User: The target is the transcriptional regulator MraZ from Bacillota.

Target sequence: MVNFVDEYPRQLDERGRIILPAKVRENMSETVYVTRSMSDKCLQLYTQEEWDKISEKINQLPTATDRNAAAFVRLFFGKATSAVIDKQGRVPIAKRLMEYANLKKDVVLVGANTRLEIWDSEEWDRYQDELSDDIMMDGILNYGLNI

Starting minibinder: SKEELKEKYKKAYEETRKEYKKKLAEFAKVMGGKDQSFILLLIWAKQLQPDDGFEEVMELVMEYEVEDEEAKKLLDELKELLKKMLELAKKIAQ

The two are predicted to dock like this:
């Protein structure tokens, strides 16, 4: 079971690739999948195993009889990419994905348990600033989290 | 200036997007697990740009109807927020 934790400041190289930390790579498949986050202005990176689990869940949607399901599946898979981690541990990020997440030179890799998130450093700082103590407390109270 | 106006539109866009997220959570709660595919489409809609498949999603969202009066009110608000986001995105692109 994959468990991504921690934050790793990184930089995109001139070809749009990011070096994965050695600790992150220990449990990586050769092929990884990069998607747009549905919730936030960031990218999500999945191992093959985790991607298969997500794909199985999404494939249960009734695409043959439901136009909304068909549109969602088309957009979800059509806007994802697969990538191969090279010998130096680099993952290429498609230009359309970089544009979506507003990725510039400085990025941060954020562990999110079953996935790795890729944020522009400025977007990550803005996101964390918006999660002030009062915003986080509202979320805890609404969802009943006692952490 | 043109730069100041563009920044004003970007701020308004993000504020509208935050409001959309809150209303979507309320709508999803009222729907109680019904119409999961439509809820997923609404989640996706806040991520789209004008030249990025938005028209197909918008068409589907605008056609969608619910019978429950509370859900209908929330959906109408979501529809207006999406229209506002589209308008702001166009202004930012100019």
């Amino acid at each position: 079971m994959v468990n991504f934790v921690d934050e790793y400041p990184r930089q995109l190289d001139e070809r749009g690739r990011i070096i994965l930390p050695a600790k992150v790579r220990e449990n990586m498949s050769e092929t990884v999948y990069v998607t747009r986050s549905m919730s936030d202005k960031c990218l999500q990176l999945y191992t093959q195993e985790e991607w298969d689990k997500i794909s199985e869940k999404i494939n249960q949607l009734p695409t043959a009889t439901d136009r909304n399901a068909a549109a969602f599946v088309r957009l979800f898979f059509g806007k994802a990419t697969s990538a191969v981690i090279d010998k130096q541990g680099r993952v290429p990020i498609a230009k359309r994905l970089m544009e979506y997440a507003n990725l510039k030179k400085d990025v941060v890799l954020v562990g999110a348990n079953t996935r790795l998130e890729i944020w522009d450093s400025e977007e990550w700082d803005r996101y964390q600033d918006e999660l002030s103590d009062d915003i986080m407390m509202d979320g805890i109270l609404n969802y009943g989290l006692n952490i | 200036s043109k730069e100041e106006l563009k920044e004003k539109y970007k701020k308004a866009y993000e504020e509208t997007r935050k409001e959309y997220k809150k209303k979507l959570a309320e709508f999803a709660k009222v729907m109680g697990g019904k119409d999961q595919s439509f809820i997923l489409l609404l989640i996706w809609a806040k991520q789209l740009q004008p030249d990025d498949g938005f028209e197909e999603v918008m068409e589907l969202v605008m056609e969608y109807e619910v019978e429950d009066e509370e859900a209908k009110k929330l959906l109408d608000e979501l529809k207006e927020l999406l229209k506002k986001m589209l308008e702001l995105a166009k202004k930012i692109a100019q």

Expert: All structures here, and all judgments of whether binding rises, falls or holds, are computed rather than measured.

User: Does R17Y/E56F give MraZ a stronger partner than the starting design?

Expert: No, a far weaker one is predicted, with no reliable pose. The binder's Glu56, in helix 3, had a salt bridge to the target's Arg74 that phenylalanine cannot make. Arg17 only grazed MraZ, but either mutation could be responsible.

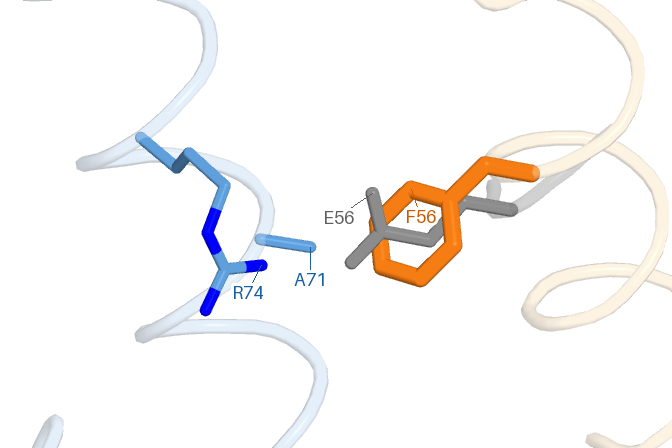
E56F near the target's Ala71 and Arg74, with the old side chain gray, the new orange and target residues blue. Only one of the repeated predictions is pictured each time, with dashes for its possible hydrogen bonds; the discussion ignores those that don't recur across predictions.

User: Suppose someone swaps in L41G. Is that an upgrade?

Expert: No, a large predicted downgrade, without a dependable pose. Leu41, in binder helix 2, packed against the target's Asn68, Ala71 and Phe72. Glycine removes that nonpolar surface and may also loosen the helix.

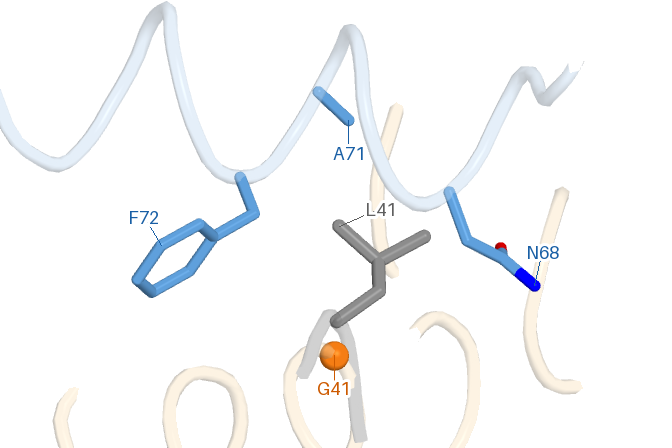
L41G with the target's Asn68, Ala71 and Phe72.

User: Does E56K make this a weaker binder?

Expert: Yes, weaker in the prediction. The salt bridge to the target's Arg74 disappears, and lysine finds no steady partner. This single mutation suggests that the negative charge matters.

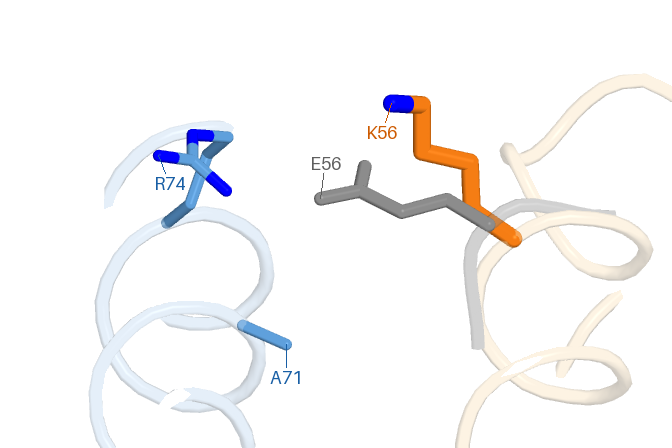
E56K beside the target's Ala71 and Arg74.

User: Would L41R/E63I improve our hit?

Expert: No, it is a large predicted setback, with no trustworthy pose. Arginine puts a charge where leucine met the target's Ala71 and Phe72, while isoleucine cannot keep Glu63's salt bridge to the target's Arg67. Both could hurt.

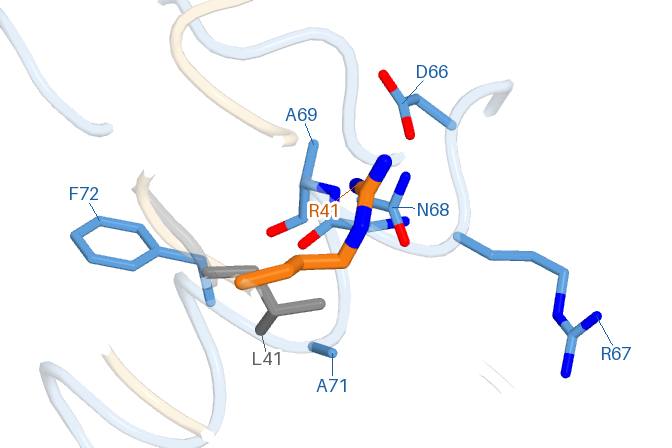
L41R laid onto the earlier design's pose, near the target's Asn68, Ala71 and Phe72.

User: Does K21Q/S37T/W44A/M58V leave the target bound more firmly?

Expert: Yes, more firmly by prediction, making this candidate the current lead. In helix 2, Thr37 keeps serine's hydrogen bond to the target's Asp66 and packs against Asp66 and Ala69. Trp44 touched the target's Arg36, Met38, Leu75, Phe76 and Lys79, whereas Ala44 rests on Phe72. The pose shifts, perhaps because less bulk lets the helix settle differently. Gln21 only brushes MraZ and Val58 makes no steady contact, but no mutation can be credited alone.

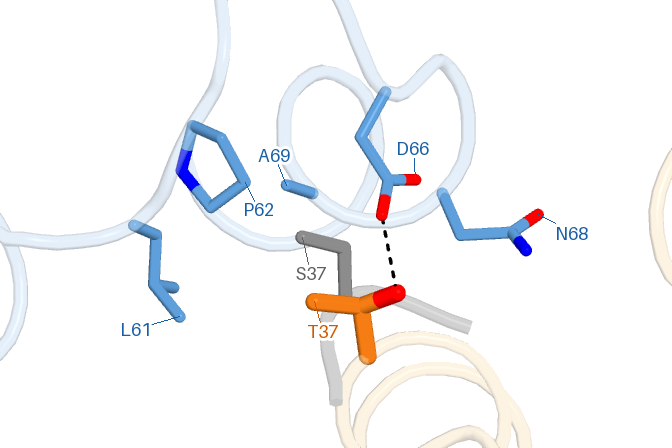
S37T near the target's Asp66, Asn68 and Ala69.

User: Does E14D/L40I/K46W/Q47I make a stronger partner than the current lead?

Expert: No, a much weaker one is expected, and its placement is uncertain. Leu40 packed against the target's Leu61 and Phe72, Lys46 hydrogen-bonded to its Ser39 backbone, and Gln47 lay against its Arg36, Met38 and Tyr100. The branched or bulky replacements may fit poorly. Glu14 made only glancing contact.

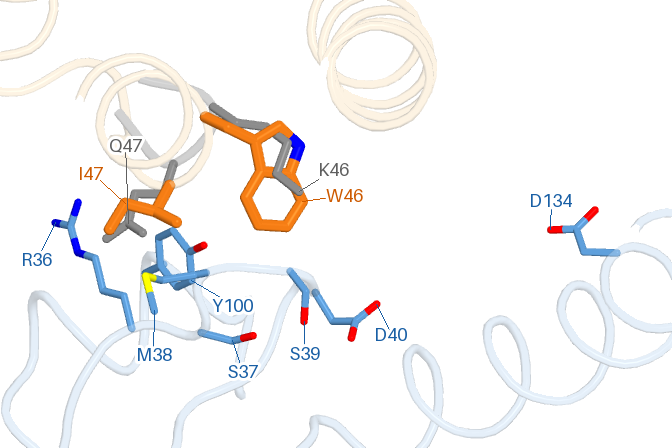
Q47I and K46W near the target's Arg36, Met38, Ser39 and Tyr100.

User: Would L41Y/Q47F be an upgrade?

Expert: No, a steep predicted downgrade, with no convincing pose. Aromatic rings may crowd the spaces that Leu41 filled beside the target's Ala71 and Gln47 beside its Met38 and Tyr100.

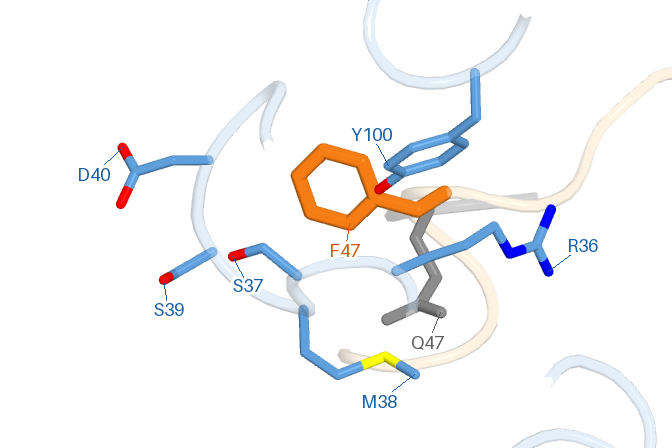
Q47F with the target's Arg36, Met38 and Tyr100.

User: Does G32L/L40V weaken binding?

Expert: Yes, greatly, according to the prediction, which finds no reliable pose. Valine may fall short of the target's Leu61 and Phe72, which Leu40 reached. Gly32 had no steady contact, but replacing a loop glycine could strain the binder.

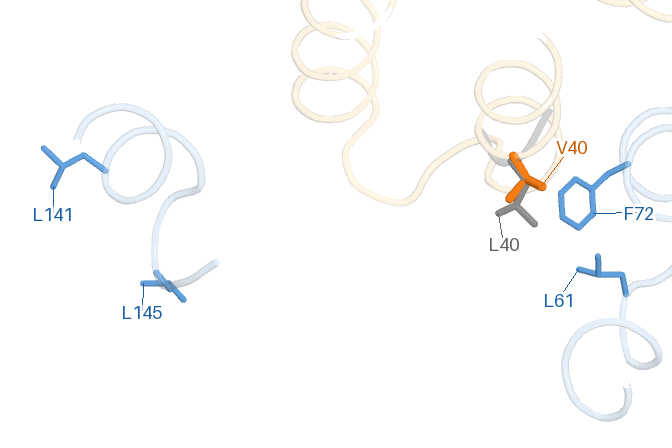
L40V near the target's Leu61 and Phe72.

User: Would switching to A25L/F38I/I43E/A44N be an improvement?

Expert: No, a major computed setback, leaving the pose unresolved. Ile43 and Ala44 touched the target's Met38 and Phe72 respectively, nonpolar neighbors that probably disfavor these polar replacements. The ring that lay against the target's Asn68 is also removed, while Ala25 had no steady contact.

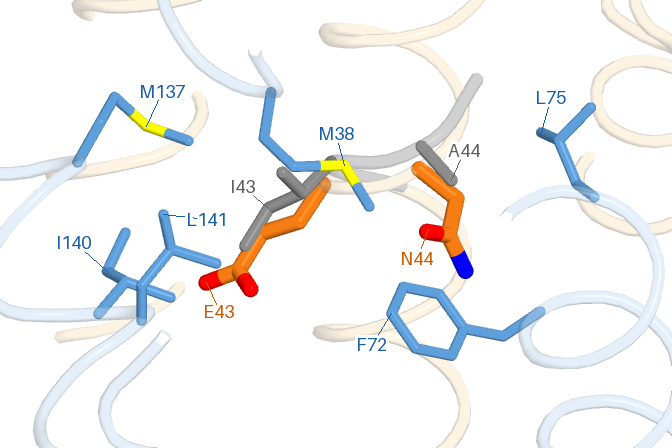
A44N and I43E laid onto the earlier design's pose, near the target's Met38, Phe72 and Ile140.

User: Does K46A/Q49M hold the target more firmly?

Expert: Yes, more firmly in the prediction, so it becomes the current lead. Ala46 gives up the hydrogen bond to the target's Ser39. In the loop after helix 2, Gln49 touched the target's Tyr100, and Met49 extends that packing to Arg96 and Glu99. The binder's Pro50 also gains a backbone hydrogen bond to Arg96. Flexible, nonpolar methionine plausibly helps, though it is not tested alone.

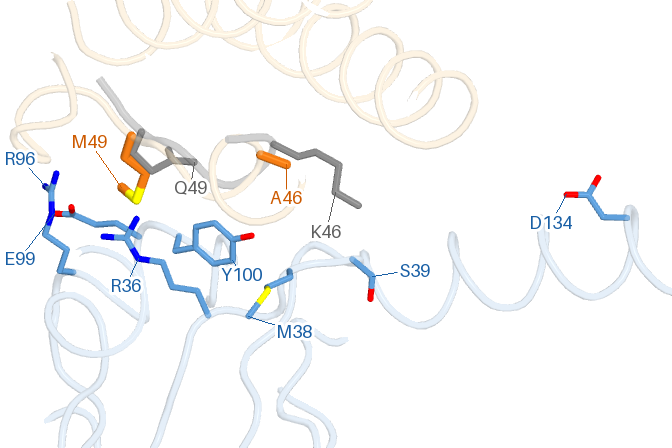
Q49M and K46A near the target's Ser39, Arg96, Glu99 and Tyr100.

User: Does A45N/Q47L/M49L/D51Q give MraZ a stronger partner?

Expert: No, a far weaker one is predicted. On the target, Leu47 reaches Leu75 but leaves Tyr100, Leu49 loses Arg96, and Asn45 finds no steady contact. Gln51 hydrogen-bonds to the target's Glu99, but Pro50's bond to Arg96 goes. A looser grip around Arg96 may contribute.

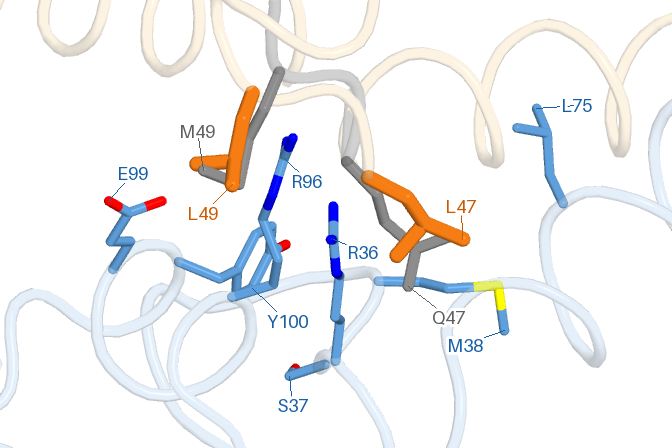
Q47L and M49L near the target's Leu75, Arg96, Glu99 and Tyr100.

User: Suppose Q47A goes in. Is that an upgrade?

Expert: Yes, a predicted upgrade, and now the current lead. Alanine keeps the backbone hydrogen bond to the target's Arg36 and the packing against Met38 and Tyr100, though other Arg36 contacts go. The binder's Gln21 gains a hydrogen bond to the Met38 backbone, and Asp51 a salt bridge to the target's Arg96, while Pro50's bond and Leu41's contact with Phe72 are lost. A small side chain apparently lets its neighbors settle better.

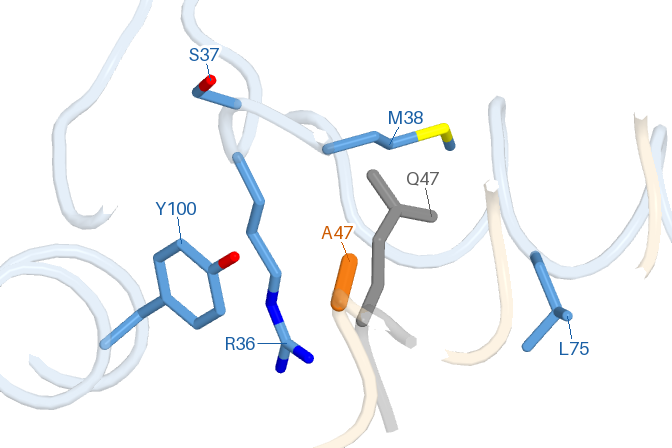
Q47A with the target's Arg36, Met38 and Tyr100.

User: Does K22D/T37D make it a weaker binder?

Expert: Yes, far weaker in the prediction. Thr37 hydrogen-bonded to the target's Asp66, whereas Asp37 brings a like charge close to it. Repulsion is the likely cause, since binder position 22 has no steady contact before or after.

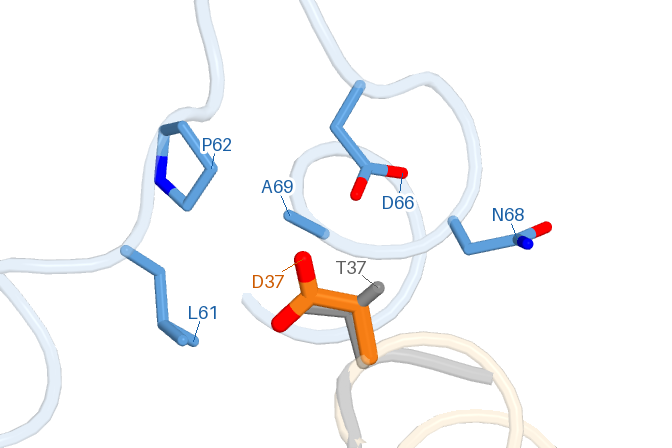
T37D beside the target's Asp66 and Ala69.

User: Would I39L/A44E improve on the current lead?

Expert: No, a large setback is expected. Glu44 gains a salt bridge to the target's Arg36 and a hydrogen bond to its Phe76 backbone, but sits among nonpolar Met38, Phe72 and Leu75, as alanine did. Burying a charge probably costs more than those bonds return, and the binder's Met49 loses much of its packing. Neither residue at binder position 39 steadily touches MraZ.

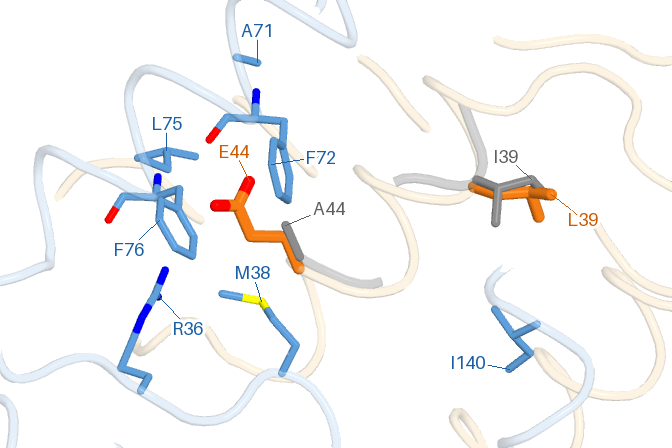
A44E and I39L near the target's Arg36, Met38, Phe72 and Leu75.

User: Is the target bound more firmly with R17L/E56I?

Expert: No, much less firmly by prediction, with no dependable pose. Isoleucine cannot form the salt bridge to the target's Arg74, which fits the E56K result. Losing the binder's Arg17, which skimmed the target's Lys41, may also matter.

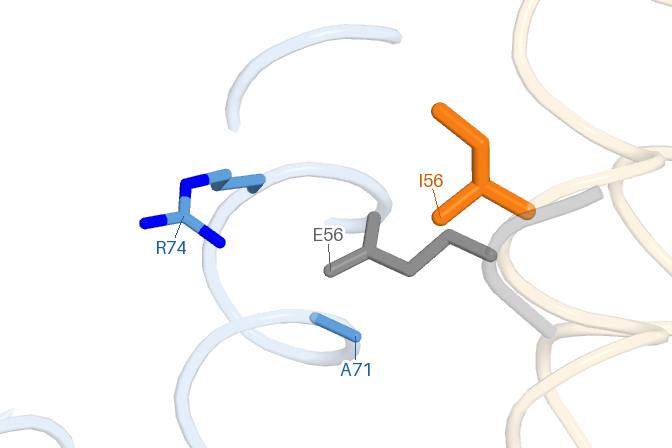
E56I near the target's Ala71 and Arg74.

User: Does E14L/Q21L/D51A/E56Y produce a stronger partner?

Expert: No, a far weaker one is predicted, with uncertain placement. It removes the side chains that hydrogen-bonded to the target's Met38 and Ser39 backbone (Gln21) and paired with its Arg96 (Asp51) and Arg74 (Glu56). Glu14 hardly touched MraZ. Their separate costs are unknown.

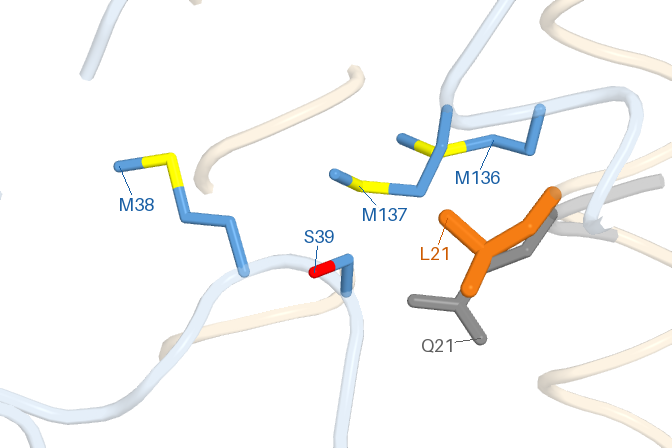
Q21L near the target's Met38 and Ser39.

User: Which design comes out best, and what does MraZ want from a binder?

Expert: The best carries K21Q/S37T/W44A/K46A/Q47A/Q49M/M58V and is predicted to bind far better than the start, with a confidently modelled interface.

Final sequence: SKEELKEKYKKAYEETRKEYQKKLAEFAKVMGGKDQTFILLLIAAAALMPDDGFEEVVELVMEYEVEDEEAKKLLDELKELLKKMLELAKKIAQ

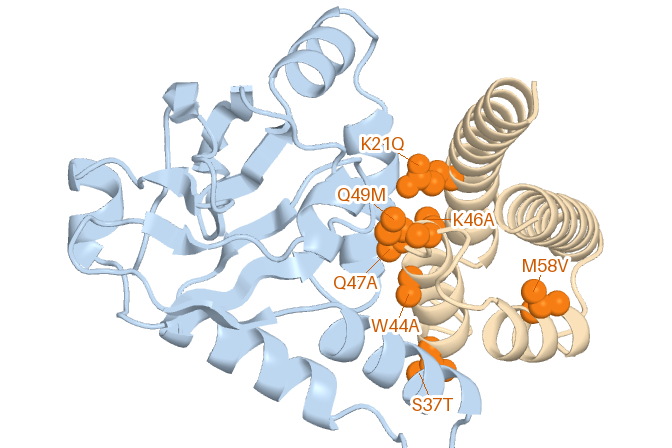
The final complex, with the target pale blue, the binder pale orange and side chains that differ from the start as orange spheres.

The predictions favor a nonpolar face on helix 2: leucines at 40 and 41 against the target's Leu61, Phe72 and Ala71, and small alanines at 44 and 47 beside its Met38. Around that face, they favor Met49 on the target's Tyr100, neutral Thr37 bonded to its Asp66, and Gln21 bonded to its backbone. The binder's acidic Asp51, Asp52, Glu56 and Glu63 meet the target's positive Arg96, Arg36, Arg74 and Arg67.

They disfavor glycine at 41 and lysine at 56. Less certainly, because mutations came together, they argue against charges within the nonpolar face, aromatic rings at 41 or 47, and an acid facing the target's Asp66.